# Mutations in a minibinder against a Hypocreales cyanovirin-N domain-containing protein

Target, a cyanovirin-N domain-containing protein from Hypocreales: MKRTTVLIVLIQGALAQIISTCKDFSFDAVTEVLSAECVPSNMVGYVTTALNLNDCFAYTGGQILARTNGNYGQSCEGCHLYIAPDPVYGYPKDTYWMNCTCRGQSAEVAVSLEDTAGSQWVTNQNGHLVC

Starting binder: WNEEDQEILDMLKMLLEKLEKQLKRYEEMLERFKSGKVKVSDEIIRRIEKNIRKLRRIIREVRRMIRELEEEKRRQ

The predicted pose of the binder on its target:
Amino acid sequence: MKRTTVLIVLIQGALAQIISTCKDFSFDAVTEVLSAECVPSNMVGYVTTALNLNDCFAYTGGQILARTNGNYGQSCEGCHLYIAPDPVYGYPKDTYWMNCTCRGQSAEVAVSLEDTAGSQWVTNQNGHLVC
Amino acid sequence: WNEEDQEILDMLKMLLEKLEKQLKRYEEMLERFKSGKVKVSDEIIRRIEKNIRKLRRIIREVRRMIRELEEEKRRQ
């Protein structure tokens, strides 16, 4: 008769994606501080949180890359965030990207915030944005 | 052919539309990155290319499932 399709739900990870667990994102391109309201692990309410993205990314080799305390903001300016397809997960999943004007480049330089370098980088851990 | 069967068919069609829209978005992104309009790491390009291939395979399978269900409905 008909095939029974088993839907596998893979949502129960210990870490939550910021695209689905945080809201009211605000980004200050002068300070490089990302702010949001994120759901904590107990799933009750929202936690106000902020993360300086200079602690998360570096500008090297003409690219913005994941790196603890990389201070990309010393070489890049005019950064802005937007939502676009996730580079790691192809099935309809979006994530936040950041584009900047960086030293030595005429084109904008882009990086995805959550899923970069083959792993999760900027995440929500118990209501707090971290990398 | 019953109401549950029709609900499954309708869900697959909605899924296909969403998948096809996502594929177009990936293809447009890849074109911008490969043309140099926006600079990204080579690793990101490789991952987007892999995701496009994966998504194309999924779309083919969903289209097949839809065709099989529509044929079954027509035989009722």

All structures here are modelled, and every effect on binding is a prediction rather than a measurement.

## Q22→T and R25→M

Given Q22→T and R25→M, the design is expected to bind less well than the starting baseline. In binder helix 1, T22 still meets target P92 and M25 still meets target P85, but uncharged methionine loses the salt bridge to target D94. That loss is a plausible cause, though the mutations are not separated. Neither is kept.

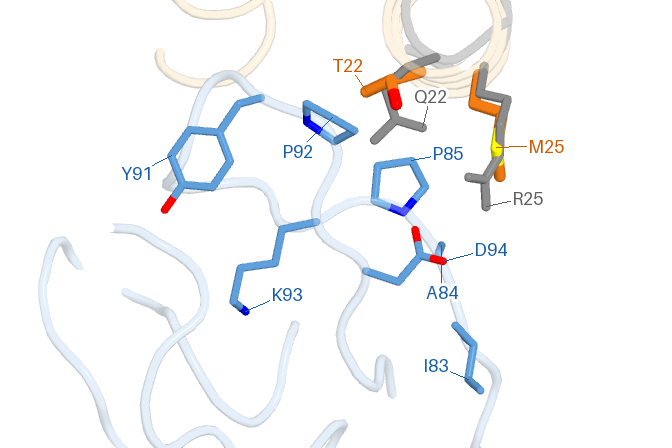
Q22→T and R25→M near target P85, P92 and D94, with old side chains gray, new ones orange and target residues blue. Only one of the repeated predictions is pictured each time, with dashes for its possible hydrogen bonds; some don't hold up in repeat predictions, and the text doesn't count them.

## Y26→S and I48→W

With Y26→S and I48→W, the binder's predicted hold is far weaker. In the baseline, Y26 lies against target P85, D86 and G90 and hydrogen-bonds to that loop's backbone, while binder I48 rests on target P87. The mutant cannot be placed reliably, so crowding by the bulky tryptophan is only a conjecture. The baseline stands.

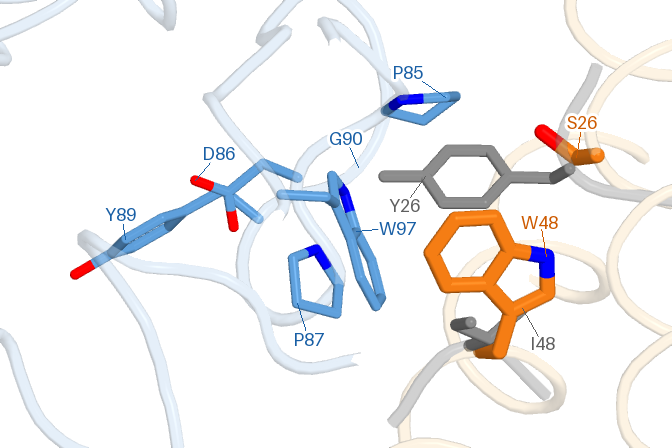
Y26→S and I48→W near target P85, D86 and P87.

## R25→D and Y26→F

For this binder, R25→D with Y26→F is predicted to hinder binding. Lacking a hydroxyl, F26 keeps its packing on target P85 and D86 but loses the backbone hydrogen bonds. Binder D25 loses the salt bridge and may repel target D94. Either mutation could contribute, and both are discarded.

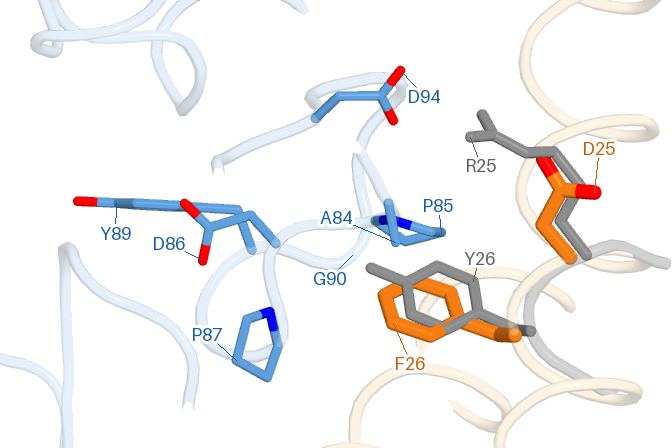
R25→D and Y26→F near target P85, D86 and D94.

## K39→R and E72→Y

K39→R and E72→Y render the modelled binder neither more nor less potent. In the binder's loop, R39 reaches target G61, G62 and Q105 while retaining backbone hydrogen bonds with target E108 and A110. That main-chain pairing may matter more than the side chain. Binder position 72 makes no lasting contact in either form. Neither mutation is kept.

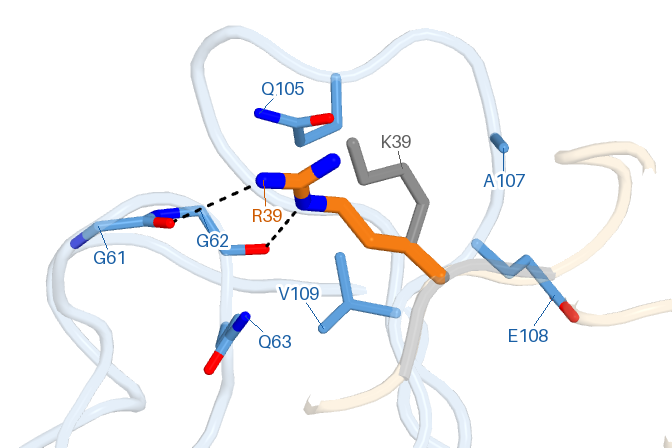
K39→R near target G61, G62, Q105 and E108.

## I44→V and I48→V

I44→V and I48→V leave computed binding essentially unchanged. Each removes a methyl group from binder helix 2. V48 still sits on target P87, whereas V44 only grazes target W97 and P87, suggesting that this hydrophobic patch tolerates a little trimming. The baseline retains its isoleucines.

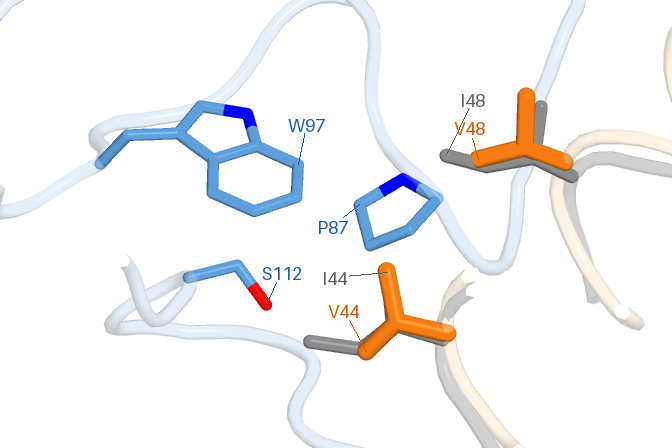
I44→V and I48→V near target P87 and W97.

## L19→M

The prediction for L19→M is probably no real difference in affinity. Flexible methionine in helix 1 makes fuller contact with target Y91, while binder Q22 trades packing on target P92 for a hydrogen bond to target D94. These shifts may offset each other, and the design is set aside.

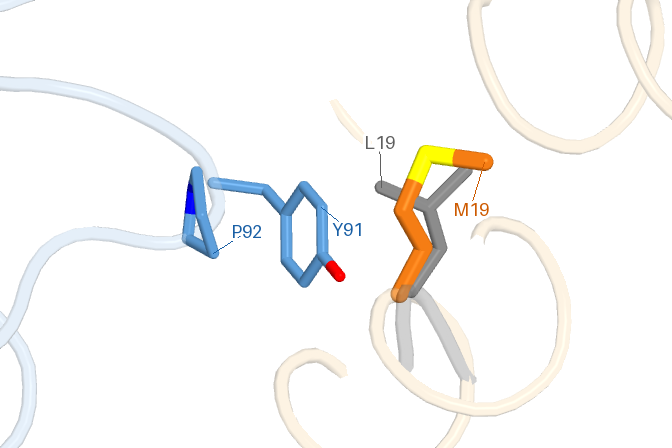
L19→M near target Y91 and P92.

## Q22→Y

Given Q22→Y, the design is expected to surpass the baseline in binding. Where glutamine meets only target P92, tyrosine spreads across target P85, Y91, P92 and K93 and hydrogen-bonds to the K93 backbone. A broad ring with a polar tip plausibly suits this proline-rich stretch, outweighing the lost contact between binder I44 and target W97. This design becomes the baseline.

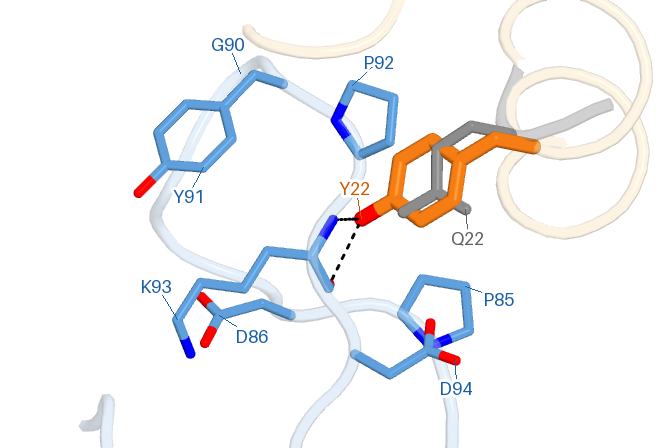
Q22→Y near target P85, Y91, P92 and K93.

## Y26→D and I58→V

With Y26→D and I58→V, the modelled hold on the target is stronger. Binder D26 keeps contact with target P85 but gives up D86, while binder Y22 gains packing and a backbone hydrogen bond at target G90. A smaller residue at 26 may let Y22, one helical turn away, settle against the loop. However, binder position 58 also shifts from grazing target G90 to meeting target L10, so neither mutation can be credited alone. Both carry forward.

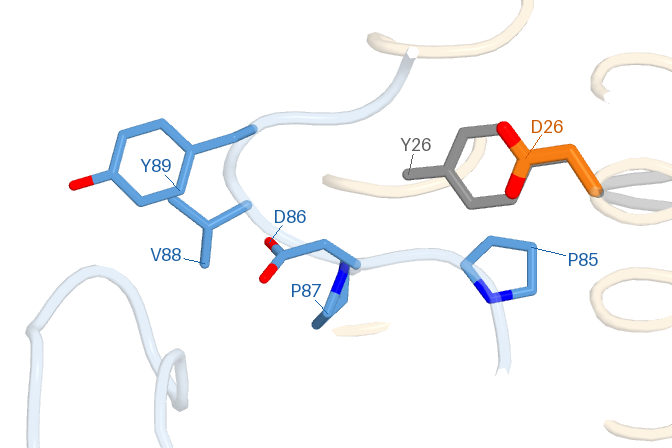
Y26→D near target P85, D86 and P87.

## K39→L

K39→L is predicted to be binding-neutral. Leucine adds contact with target Q105 and A107 alongside V109, and the backbone pairing with target E108 and A110 persists. Since lysine, arginine and leucine fare alike, positive charge seems dispensable here. The baseline keeps K39.

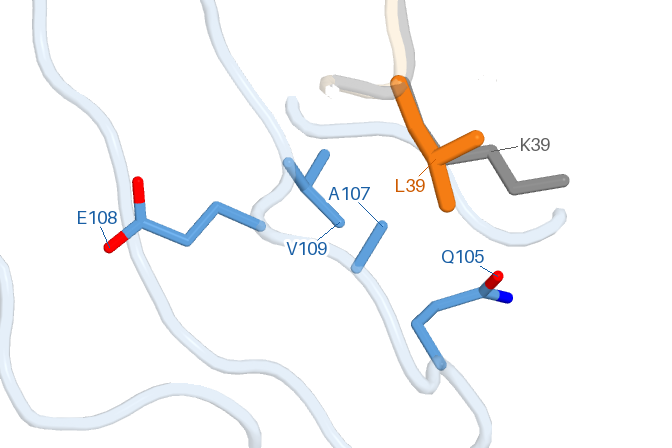
K39→L near target Q105, A107 and V109.

## Y22→R and R47→L

Y22→R and R47→L yield a binder of about equal predicted potency. R22 covers less of the target loop than tyrosine, but still hydrogen-bonds to its backbone and adds a possibly compensating salt bridge to target D94. In helix 2, L47 only brushes target V88, against which R47 rests. Neither mutation is adopted.

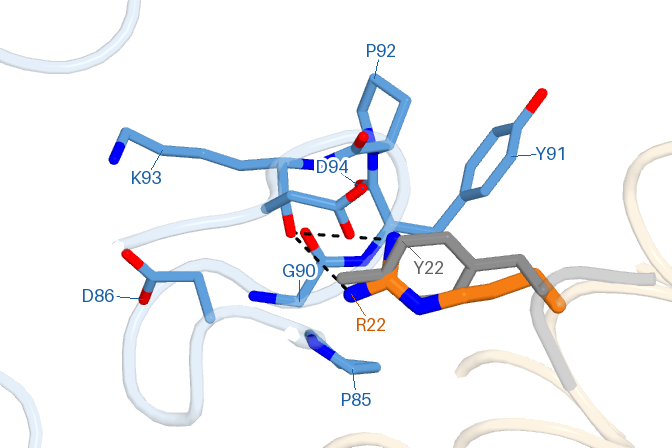
Y22→R near target P85, Y91 and D94.

## D5→N

D5→N leaves predicted binding about where it was. The neutral amide, early in binder helix 1, loses a salt bridge to target R3, suggesting that this outlying charge pair contributes little. The baseline is unchanged.

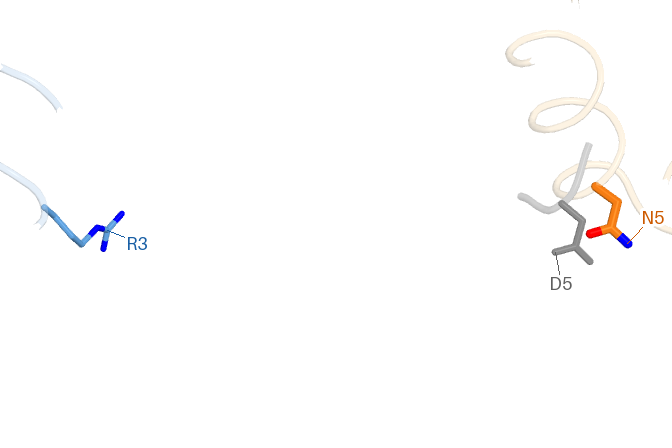
D5→N near target R3.

## Y22→A, V40→R and L69→E

The prediction for Y22→A, V40→R and L69→E is a large loss in affinity. No dependable bound arrangement emerges. Alanine lacks the ring and hydroxyl that engage the target loop, and arginine may fit poorly where binder V40 meets target A110. Binder L69 only skims target R3 in the baseline. The cause remains unresolved, and all are discarded.

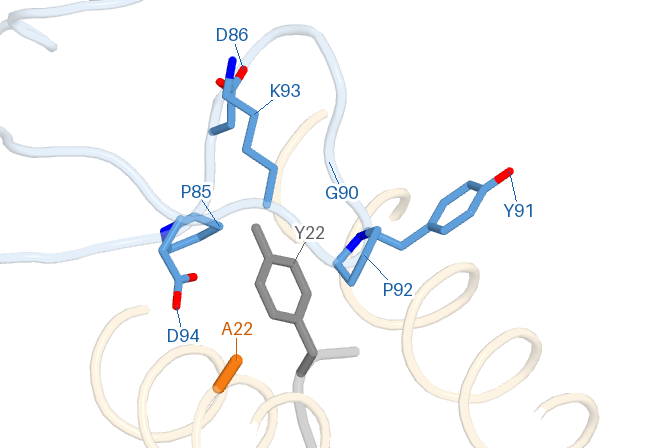
Y22→A near target P85, G90, Y91 and P92.

## R25→K

Given R25→K, the design is expected to match the baseline in binding. Lysine preserves both the packing on target P85 and the salt bridge to target D94, so either long, positive side chain appears adequate. Binder R25 stays.

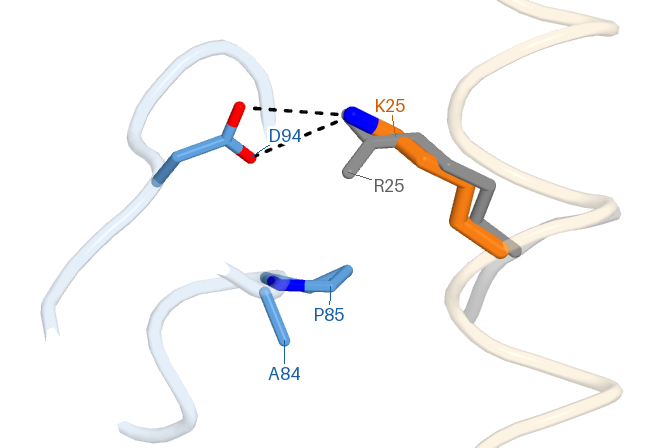
R25→K near target P85 and D94.

## N51→E, V58→L and E72→D

With N51→E, V58→L and E72→D, the computed hold is far weaker. In the baseline, these helix 2 residues respectively hydrogen-bond to the target P87 backbone, contact target L10 and pair with target R3. Charged glutamate cannot replace asparagine as a hydrogen-bond donor, which may matter, but without a reliable model of the complex the cause is uncertain. None is kept.

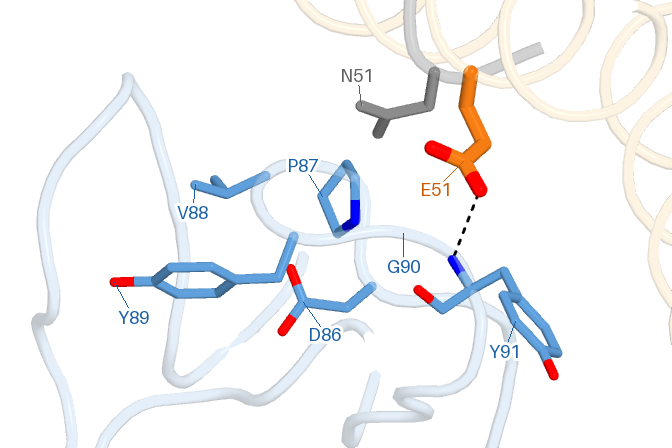
N51→E near target P87 and G90.

## L19→M, V40→T and V58→K

Together, L19→M, V40→T and V58→K are predicted to help binding. Threonine, similar to valine in shape but polar, hydrogen-bonds to the target A110 backbone, and binder F33 gains contact with the same residue. Binder M19 stays on target Y91, while K58 loses contact with target L10. The new hydrogen bond is a plausible contributor, especially as L19→M alone is neutral in an earlier baseline, but no design isolates it. All enter the baseline.

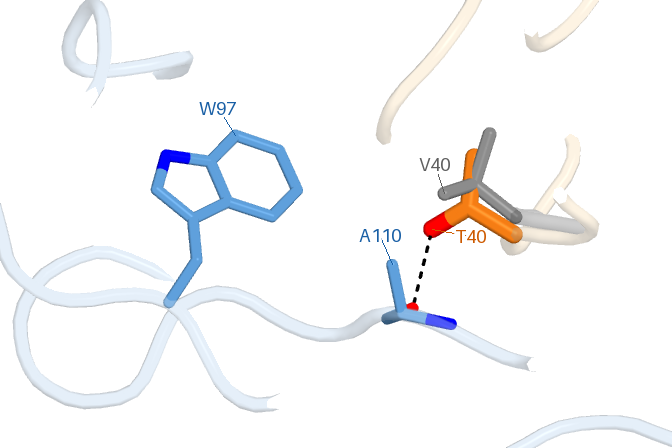
V40→T near target W97 and A110.

## M19→W, Y22→S and E43→T

M19→W, Y22→S and E43→T greatly weaken predicted binding. Binder W19 still meets target Y91, but S22 retains only its Y91 contact and loses the backbone hydrogen bonds. Binder T43 and L55 also disengage from target A117 and Y91, respectively. Serine's short reach is a likely cause, although the other mutations may contribute. The baseline stands.

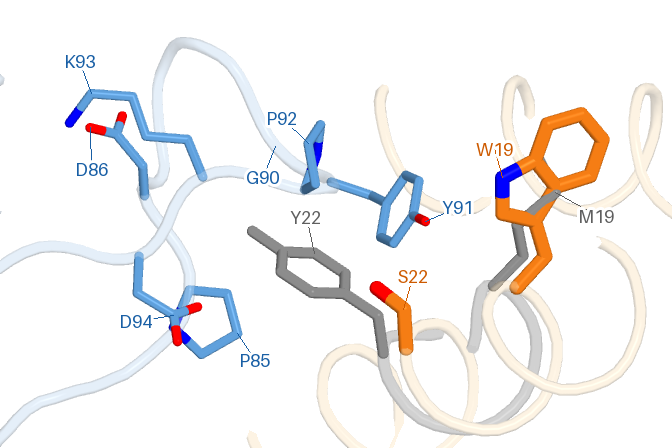
Y22→S and M19→W near target P85, Y91, P92 and K93.

## L19→M, Q22→Y, Y26→D, V40→T and I58→K combined

The best design overall, predicted to bind far better than the start, is: WNEEDQEILDMLKMLLEKMEKYLKRDEEMLERFKSGKVKTSDEIIRRIEKNIRKLRRKIREVRRMIRELEEEKRRQ

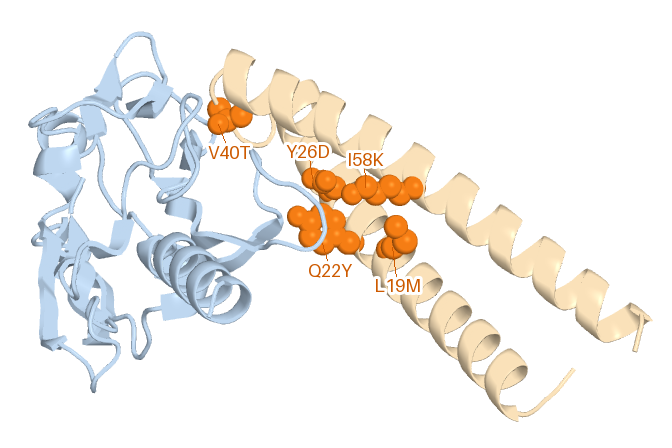
The final complex, with the target pale blue, the binder pale orange and side chains that differ from the start as orange spheres.

## What the predictions favor

The predictions favor a binder that covers the target's P85–D94 stretch and pairs with its backbone at E108 and A110. Binder position 22 does best with a large side chain that both packs and hydrogen-bonds: tyrosine gives the only gain traced to a single mutation, and arginine appears a workable substitute. Beside it, the favored designs have arginine or lysine at 25, facing target D94, and the smaller aspartate at 26.

Hydrophobic binder residues at 19, 29, 33, 44, 48 and 55 cover target P85, P87, Y91 and W97. Short polar residues, T40 and N51, engage the target backbone, while binder position 39 works mainly through its main chain and accepts varied side chains.

The predictions argue against small residues at 22, loss of positive charge at 25, arginine at 40, tryptophan at 48 and glutamate at 51. Each caution is an inference from designs carrying more than one mutation.